# Nanobody swaps against 7,8-dihydroneopterin aldolase

The target is 7,8-dihydroneopterin aldolase from Bacteroidota.

Target sequence: MAIIALEGIRLYGYHGFYPEEETLGREFIVDVQVVADIEDAAEEDELSSSVNYETLYHICHAEFREPARLLETVAQRILDRIDRQFDNVQGAKVKVRKMNPPLAGPVDEASVEVSSGSLGFSVGDLVRILTGG

Starting nanobody, numbered sequentially along the chain: QVQLVESGGGLVQAGGSLRLSCTASGRTRFIIAMAWFRQAPGKERDRVSAIGLYVDSTWYHDSVKGRFTISRDNAKNTVYLQMNSLKPEDTAVYYCAASKYYSSSGDLEYYYWGQGTQVTVSS

Computed backbone of the complex, before any changes:
């Protein structure tokens, strides 16, 4: 198993809770990581048995087009597409960073990190959420 | 797509036991937790117990602690609820549910649900 990452994907989008954000876009940065079984690809030196970085980029770019009110929603869409398109992926983590968020004071970014499967959960945090506190 | 199928419900006398099973099929690799919920007629659906699939952690509602035990068999994609010392107030439709997403900023949400299995505890 290996972690394969595409970090710092710069995307322009219209995500946000406030209605004006659906028409006034802004810069976002997306990071994606997957846990994949690449043993056959490495042994055979074949792209078809590995996770394709270009496909990961296209998934992030495509799922970013439709506006969402919550950053979690777009992150979940990216995770769902990764699950559907790769048979050798056991888990994934997506971080969506919203640049210059509309808050009362200056803040560089607001972010959400969502993961599925075997990658990226903090044991302490998952236990807390599972147990309610 | 993930599909959840429950089994093991039925009619039992107070003080008796039942074991519920929930088998997950489809694209199950990304599931991180499973849970049992129950809903009595006219009541809201409440979480009874939950188990992590990648962490060794379980949770029980206070009303079932010490009586119910949740466990898993990852090879079979199956979660079990052993229900002992059953009471009439445990009567409900029991639902299996699964969560796919972990978020540091949110609660664990359950996106996949079974059709439910009836548990009836007679006095």
């Amino acid at each position: 198993m290996a972690i394969i990452a595409l970090e710092g994907i710069r995307l322009y989008g219209y995500h946000g809770f406030y209605p004006e954000e659906e028409t006034l876009g802004r810069e976002f940065i997306v990071d994606v990581q997957v846990v994949a079984d690449i043993e056959d690809a490495a042994e055979e030196d074949e792209l078809s048995s590995s996770v394709n970085y270009e496909t990961l980029y296209h998934i992030c770019h495509a799922e970013f087009r439709e506006p969402a009110r919550l950053l979690e929603t777009v992150a979940q869409r990216i995770l769902d597409r990764i699950d559907r398109q790769f048979d050798n992926v056991q888990g994934a983590k997506v971080k969506v960073r919203k640049m210059n968020p509309p808050l009362a004071g200056p803040v560089d970014e607001a972010s959400v990190e969502v993961s599925s499967g075997s990658l990226g959960f903090s044991v302490g945090d998952l236990v807390r959420i599972l147990t309610g506190g | 797509q993930v599909q959840l199928v429950e089994s093991g419900g039925g009619l039992v006398q107070a003080g008796g036991s039942l074991r519920l099973s929930c088998t997950a099929s489809g694209r199950t690799r990304f599931i991180i937790a499973m849970a049992w919920f129950r809903q009595a007629p006219g009541k809201e659906r409440d979480r009874v117990s939950a188990i992590g699939l990648y962490v060794d952690s379980t949770w029980y509602h206070d009303s079932v602690k010490g009586r119910f035990t949740i466990s898993r068999d990852n090879a079979k994609n199956t979660v079990y609820l052993q229900m002992n010392s059953l009471k009439p107030e445990d009567t409900a439709v029991y639902y299996c549910a699964a969560s796919k997403y972990y978020s540091s900023s949110g609660d664990l949400e359950y996106y996949y649900w079974g059709q439910g299995t009836q548990v009836t505890v007679s006095s």

All structures and binding changes here are computed predictions, with no measurement to confirm them.

## CDR1 and CDR3

Q: Step 1 swaps R to G at position 29 and I to L at position 32, both in the binder's CDR1 loop. What happens?

A: The pair is computed to be very unfavorable, so the starting design remains the baseline. Binder R29 forms a salt bridge with target D83 and hydrogen bonds to the nearby backbone, while binder I32 rests against target S116 and G117. The variant cannot be placed reliably. Glycine has no side chain to replace arginine's bonds, a likely cost, but leucine may contribute too.

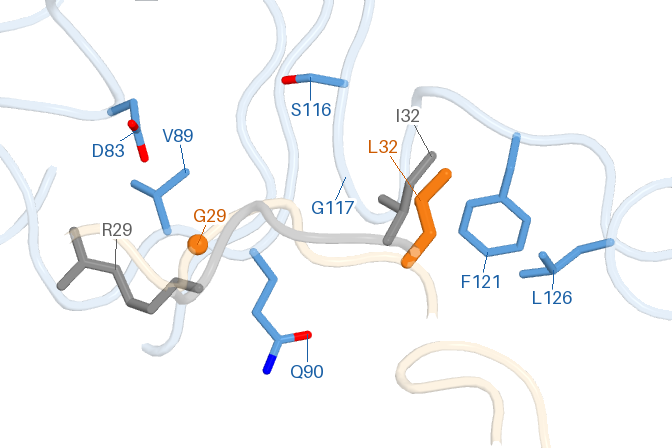
R to G at position 29 and I to L at position 32 (old side chains gray, new orange), near target D83, V89, S116 and G117 (blue). Throughout, dashed lines are the polar contacts of just the one model drawn; the text goes by what most predictions agree on, which may be fewer bonds.

Q: What does step 2, R to I at position 27 in CDR1, do?

A: The modelled interaction gets much weaker. Binder R27 lies against target D83 and R84 and hydrogen bonds to the D83 backbone. With isoleucine, no dependable binding arrangement emerges, perhaps because a short, nonpolar side chain lacks arginine's reach and bonding groups.

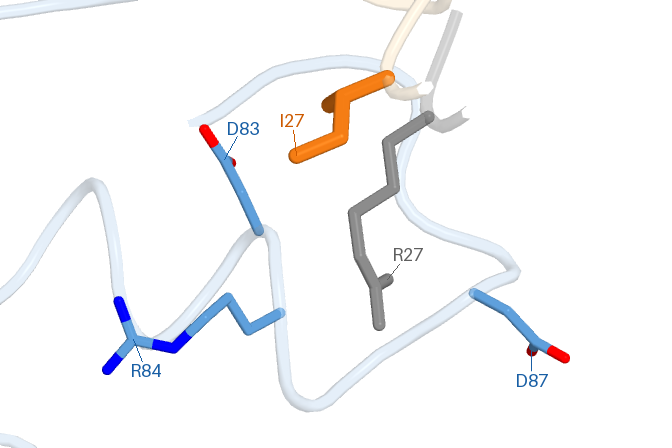
R to I at position 27, near target D83, R84 and D87.

Q: Step 3 swaps S to N at position 104 in CDR3. How does it fare?

A: It is computed to be strongly unfavorable. Binder S104 only grazes target E113, yet the variant's placement becomes uncertain. So light a contact does not explain the loss.

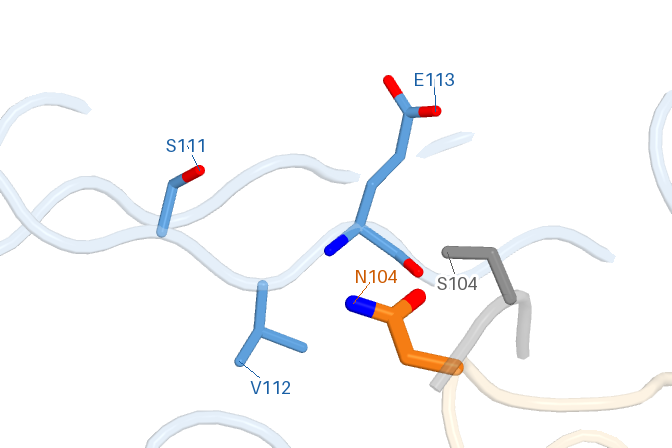
S to N at position 104, near target S111, V112 and E113.

## CDR2 with the other loops

Q: Step 4 combines A to V at position 50 in CDR2 with Y to D at position 111 in CDR3. What follows?

A: A much weaker modelled interaction results. Binder A50 brushes target L130 and binder Y111 hydrogen bonds to target Q76, whereas the variant has no trustworthy fit. Valine may crowd its surroundings, or aspartate may fall short of Q76; this step cannot separate the two.

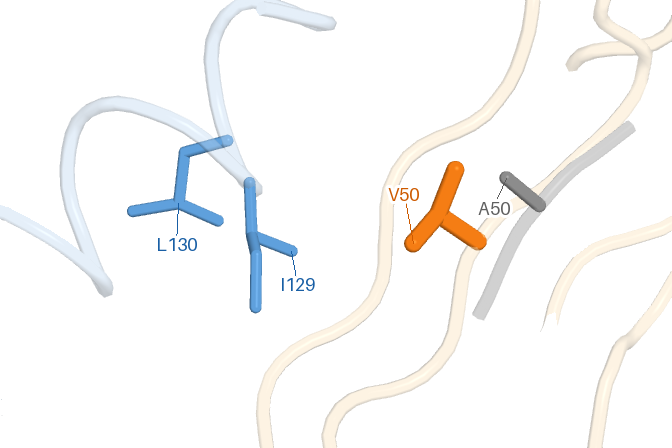
A to V at position 50, near target I129 and L130.

Q: What about step 5, G to R at position 52 in CDR2 with E to P at position 109 in CDR3?

A: The pair is computed to be favorable and becomes the baseline. Where binder G52 hardly met target L130, R52 forms a salt bridge with target D125 and hydrogen bonds to the backbone of target G120. Binder position 109 makes no lasting contact before or after.

The nanobody also shifts, gaining packing on target G120 and D125 while giving up contacts with I129 and L130. The new charge pair is a plausible cause of the gain, though proline could help by stiffening CDR3.

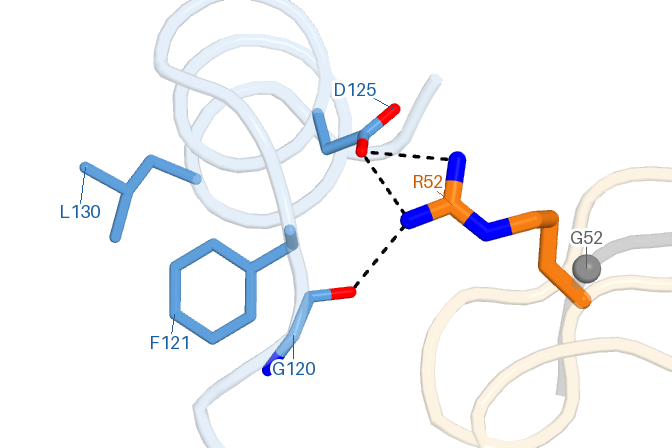
G to R at position 52, near target G120, F121, D125 and L130.

Q: Step 6 swaps F to M at position 30 in CDR1 and Y to L at position 54 in CDR2. What is the effect?

A: The modelled interaction gets weaker. Binder F30 fills a patch that includes target I82, V89, Q90 and A92. Methionine keeps the backbone hydrogen bond with target G117 but loses I82, Q90 and A92, suggesting that a broad ring fits better. Binder position 54 also moves from target G117 and S118 to F121, and hydrogen bonds rearrange elsewhere, so neither swap takes sole blame.

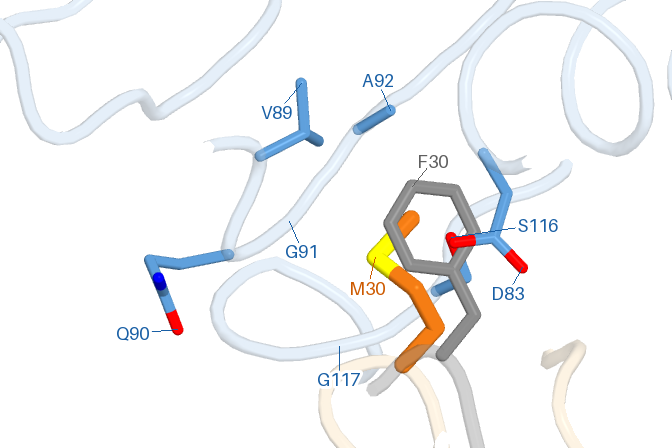
F to M at position 30, near target V89, Q90, A92 and G117.

Q: In step 7, how does R to K at position 29 in CDR1 compare?

A: It is computed to be about neutral, and the baseline keeps arginine. Lysine preserves the salt bridge with target D83 and the hydrogen bonds to the backbone of target F86 and V89. Either long, positive side chain appears to serve.

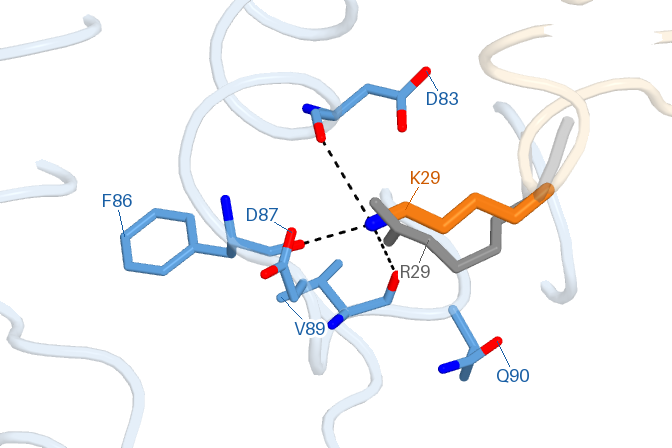
R to K at position 29, near target D83, F86 and V89.

Q: Step 8 pairs F to N at position 30 in CDR1 with S to H at position 104 in CDR3. What happens?

A: The swaps are computed to be very unfavorable. In the baseline, binder F30 packs broadly around target V89, and binder S104 now hydrogen bonds to the backbone of target E113. The variant yields no reliable complex. Asparagine may be too small and polar to replace the ring, and histidine too bulky beside the target strand.

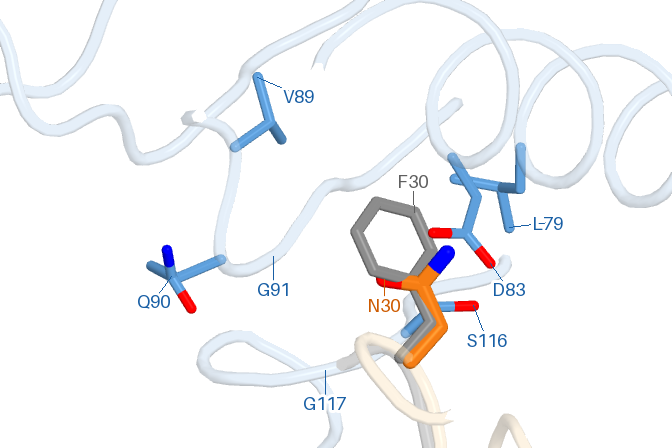
F to N at position 30, near target D83, V89 and S116.

Q: What comes of step 9, V to E at position 55 in CDR2 plus Y to D at position 111 in CDR3?

A: Together they weaken the modelled interaction. Binder V55 sits against target F121 and D125, so glutamate brings a negative charge beside D125, probably causing repulsion. Binder D111 loses tyrosine's hydrogen bond and packing with target Q76. Both changes could matter.

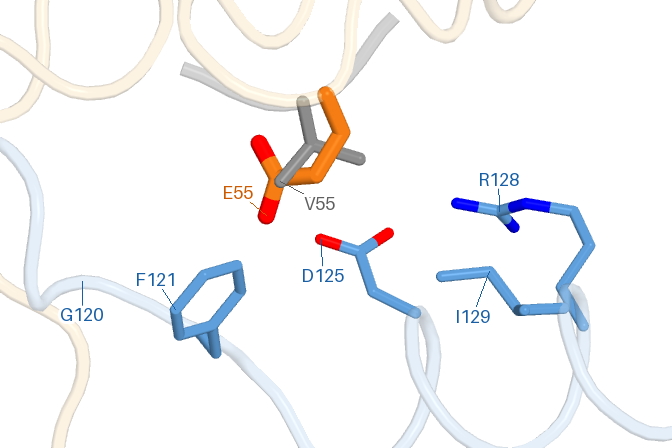
V to E at position 55, near target F121, D125 and R128.

Q: Step 10 swaps Y to F at position 54 in CDR2. How does that fare?

A: The modelled interaction is essentially unchanged, and tyrosine stays. Both rings lie against target G117 and S118, so the hydroxyl seems to add little.

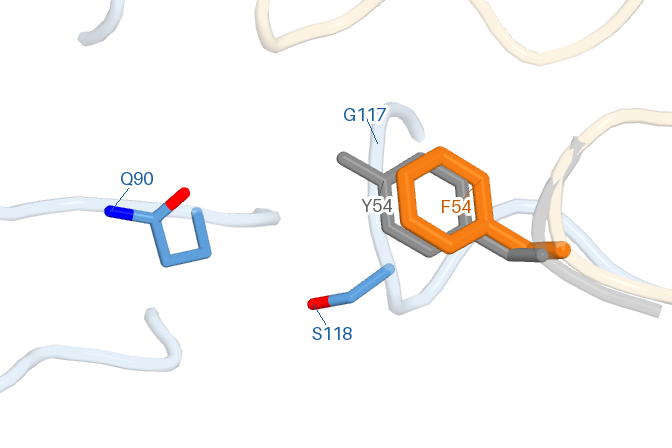
Y to F at position 54, near target G117 and S118.

## Around the target's S115 to D125 stretch

Q: Step 11 swaps I to V at position 32 in CDR1 and D to G at position 107 in CDR3. What results?

A: The modelled interaction gets stronger, and both swaps enter the baseline. Binder V32 touches target S116, G117 and G120 just as isoleucine did. Binder position 107 has no persistent contact either way, and binder K100 loses its salt bridge with target D80. These contacts leave the gain unexplained.

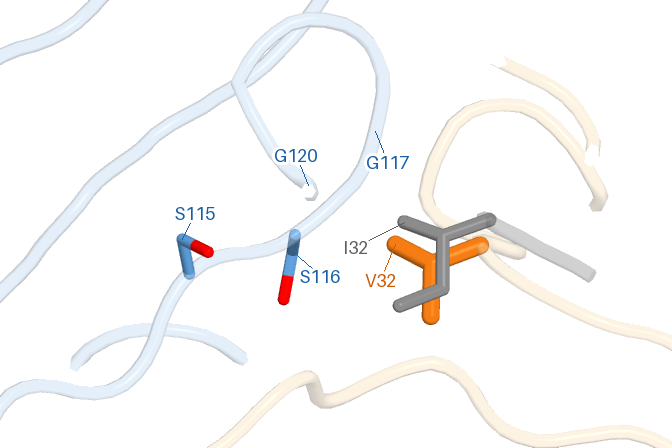
I to V at position 32, near target S116, G117 and G120.

Q: What does step 12, Y to V at position 102 in CDR3, do?

A: This swap is computed to be favorable and is carried forward. Like tyrosine, valine pairs its backbone with target S115 and touches target F121. It gives up target S122 but gains packing on S115 and G120. A compact, branched residue that favors strand geometry may suit this backbone pairing better.

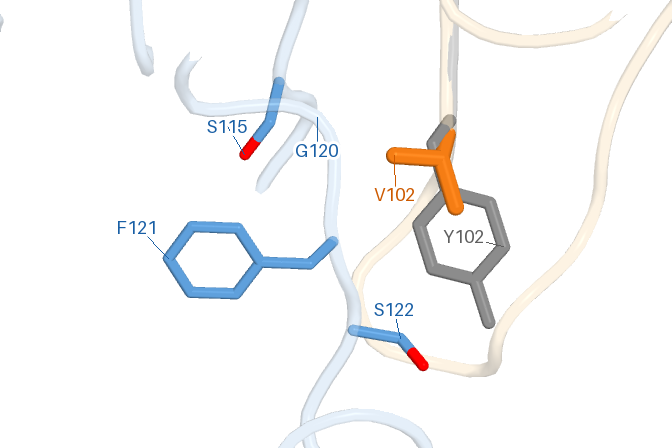
Y to V at position 102, near target S115, G120, F121 and S122.

Q: Step 13 makes two CDR1 swaps, R to I at position 27 and V to I at position 32. What follows?

A: The combination is computed to be strongly unfavorable. In the baseline, binder R27 leans on target D83 and R84, and binder V32 on target S116, G117 and G120. The variant cannot be positioned with confidence. Position 27 is the likelier cause, since that swap alone did similar harm in step 2, while earlier baselines accommodated I32.

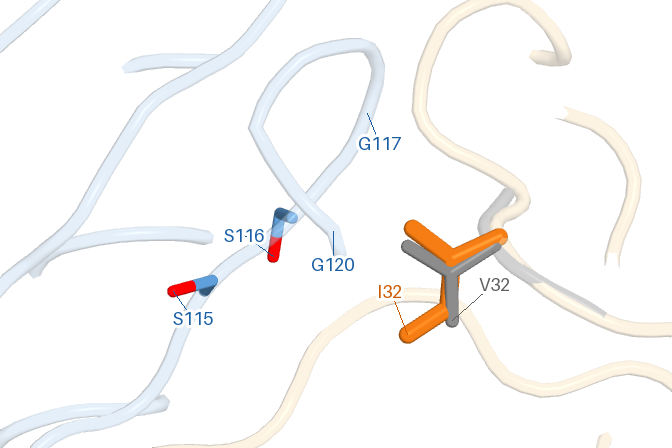
V to I at position 32, near target S116, G117 and G120.

Q: How does step 14 turn out, with V to F at position 102 and Y to Q at position 111, both in CDR3?

A: The modelled interaction gets far weaker. Binder F102 keeps the backbone bond with target S115 but trades packing there for target S122, partly echoing the earlier tyrosine. Binder Q111 loses hold of target Q76. Either could be costly, and new bonds to target D80 do not compensate.

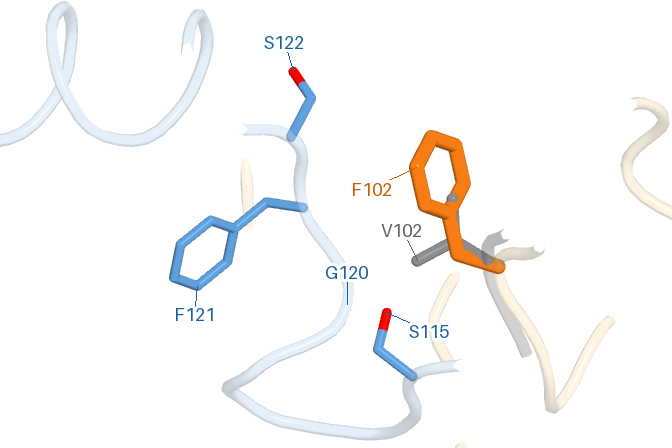
V to F at position 102, near target S115, F121 and S122.

Q: Step 15 joins R to H at position 27 in CDR1 with V to E at position 55 in CDR2. What is the effect?

A: It is computed to be highly unfavorable. Binder H27 still reaches target R84 but no longer D83. Binder E55 keeps contact with target F121 but again sits beside negative D125. Lost packing and charge repulsion may both contribute.

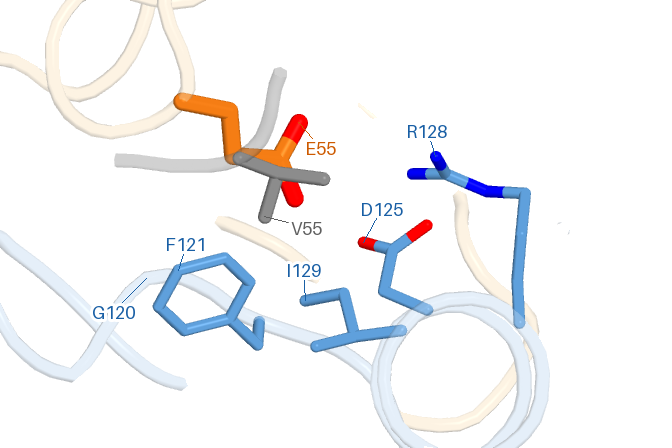
V to E at position 55, near target G120, F121 and D125.

## What this target wants from a binder

The best design is the baseline from step 12, predicted to bind far more strongly than the start. It carries I to V at position 32, G to R at position 52, Y to V at position 102, D to G at position 107 and E to P at position 109.

Final sequence: QVQLVESGGGLVQAGGSLRLSCTASGRTRFIVAMAWFRQAPGKERDRVSAIRLYVDSTWYHDSVKGRFTISRDNAKNTVYLQMNSLKPEDTAVYYCAASKYVSSSGGLPYYYWGQGTQVTVSS

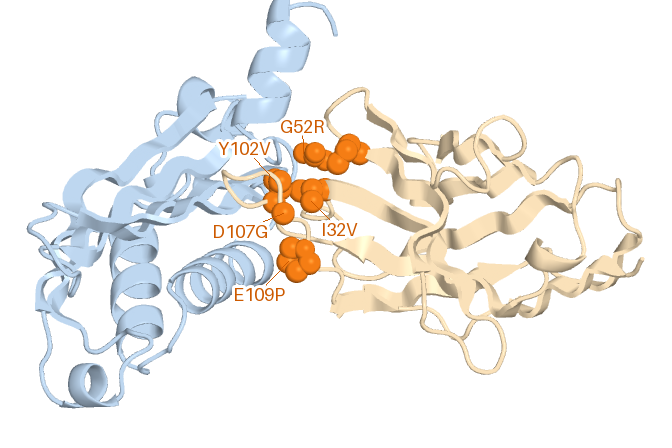
The whole final complex, with the target pale blue, the binder pale orange and side chains that differ from the start as orange spheres.

Around target D83, the predictions favor long, positive binder side chains: R27, R or K at position 29, and K100, which was never varied. They also favor keeping the binder's aromatic residues: F30 in the patch around target V89, Y or F at position 54 against target G117 and S118, and Y111 beside target Q76, where the unvaried binder Y101 also rests.

Along target E113 to G120, they favor compact binder residues, with V102 and S104 pairing backbone to backbone with the strand and V32 nearby. Beside target D125, they favor positive R52 and nonpolar V55 on the binder. Of the retained swaps, only the one at position 102 was tested alone.

The predictions argue most directly against isoleucine at binder position 27 and asparagine at 104. Paired swaps also suggest avoiding glycine at 29, a negative charge at 55, and loss of the ring at 30 or 111.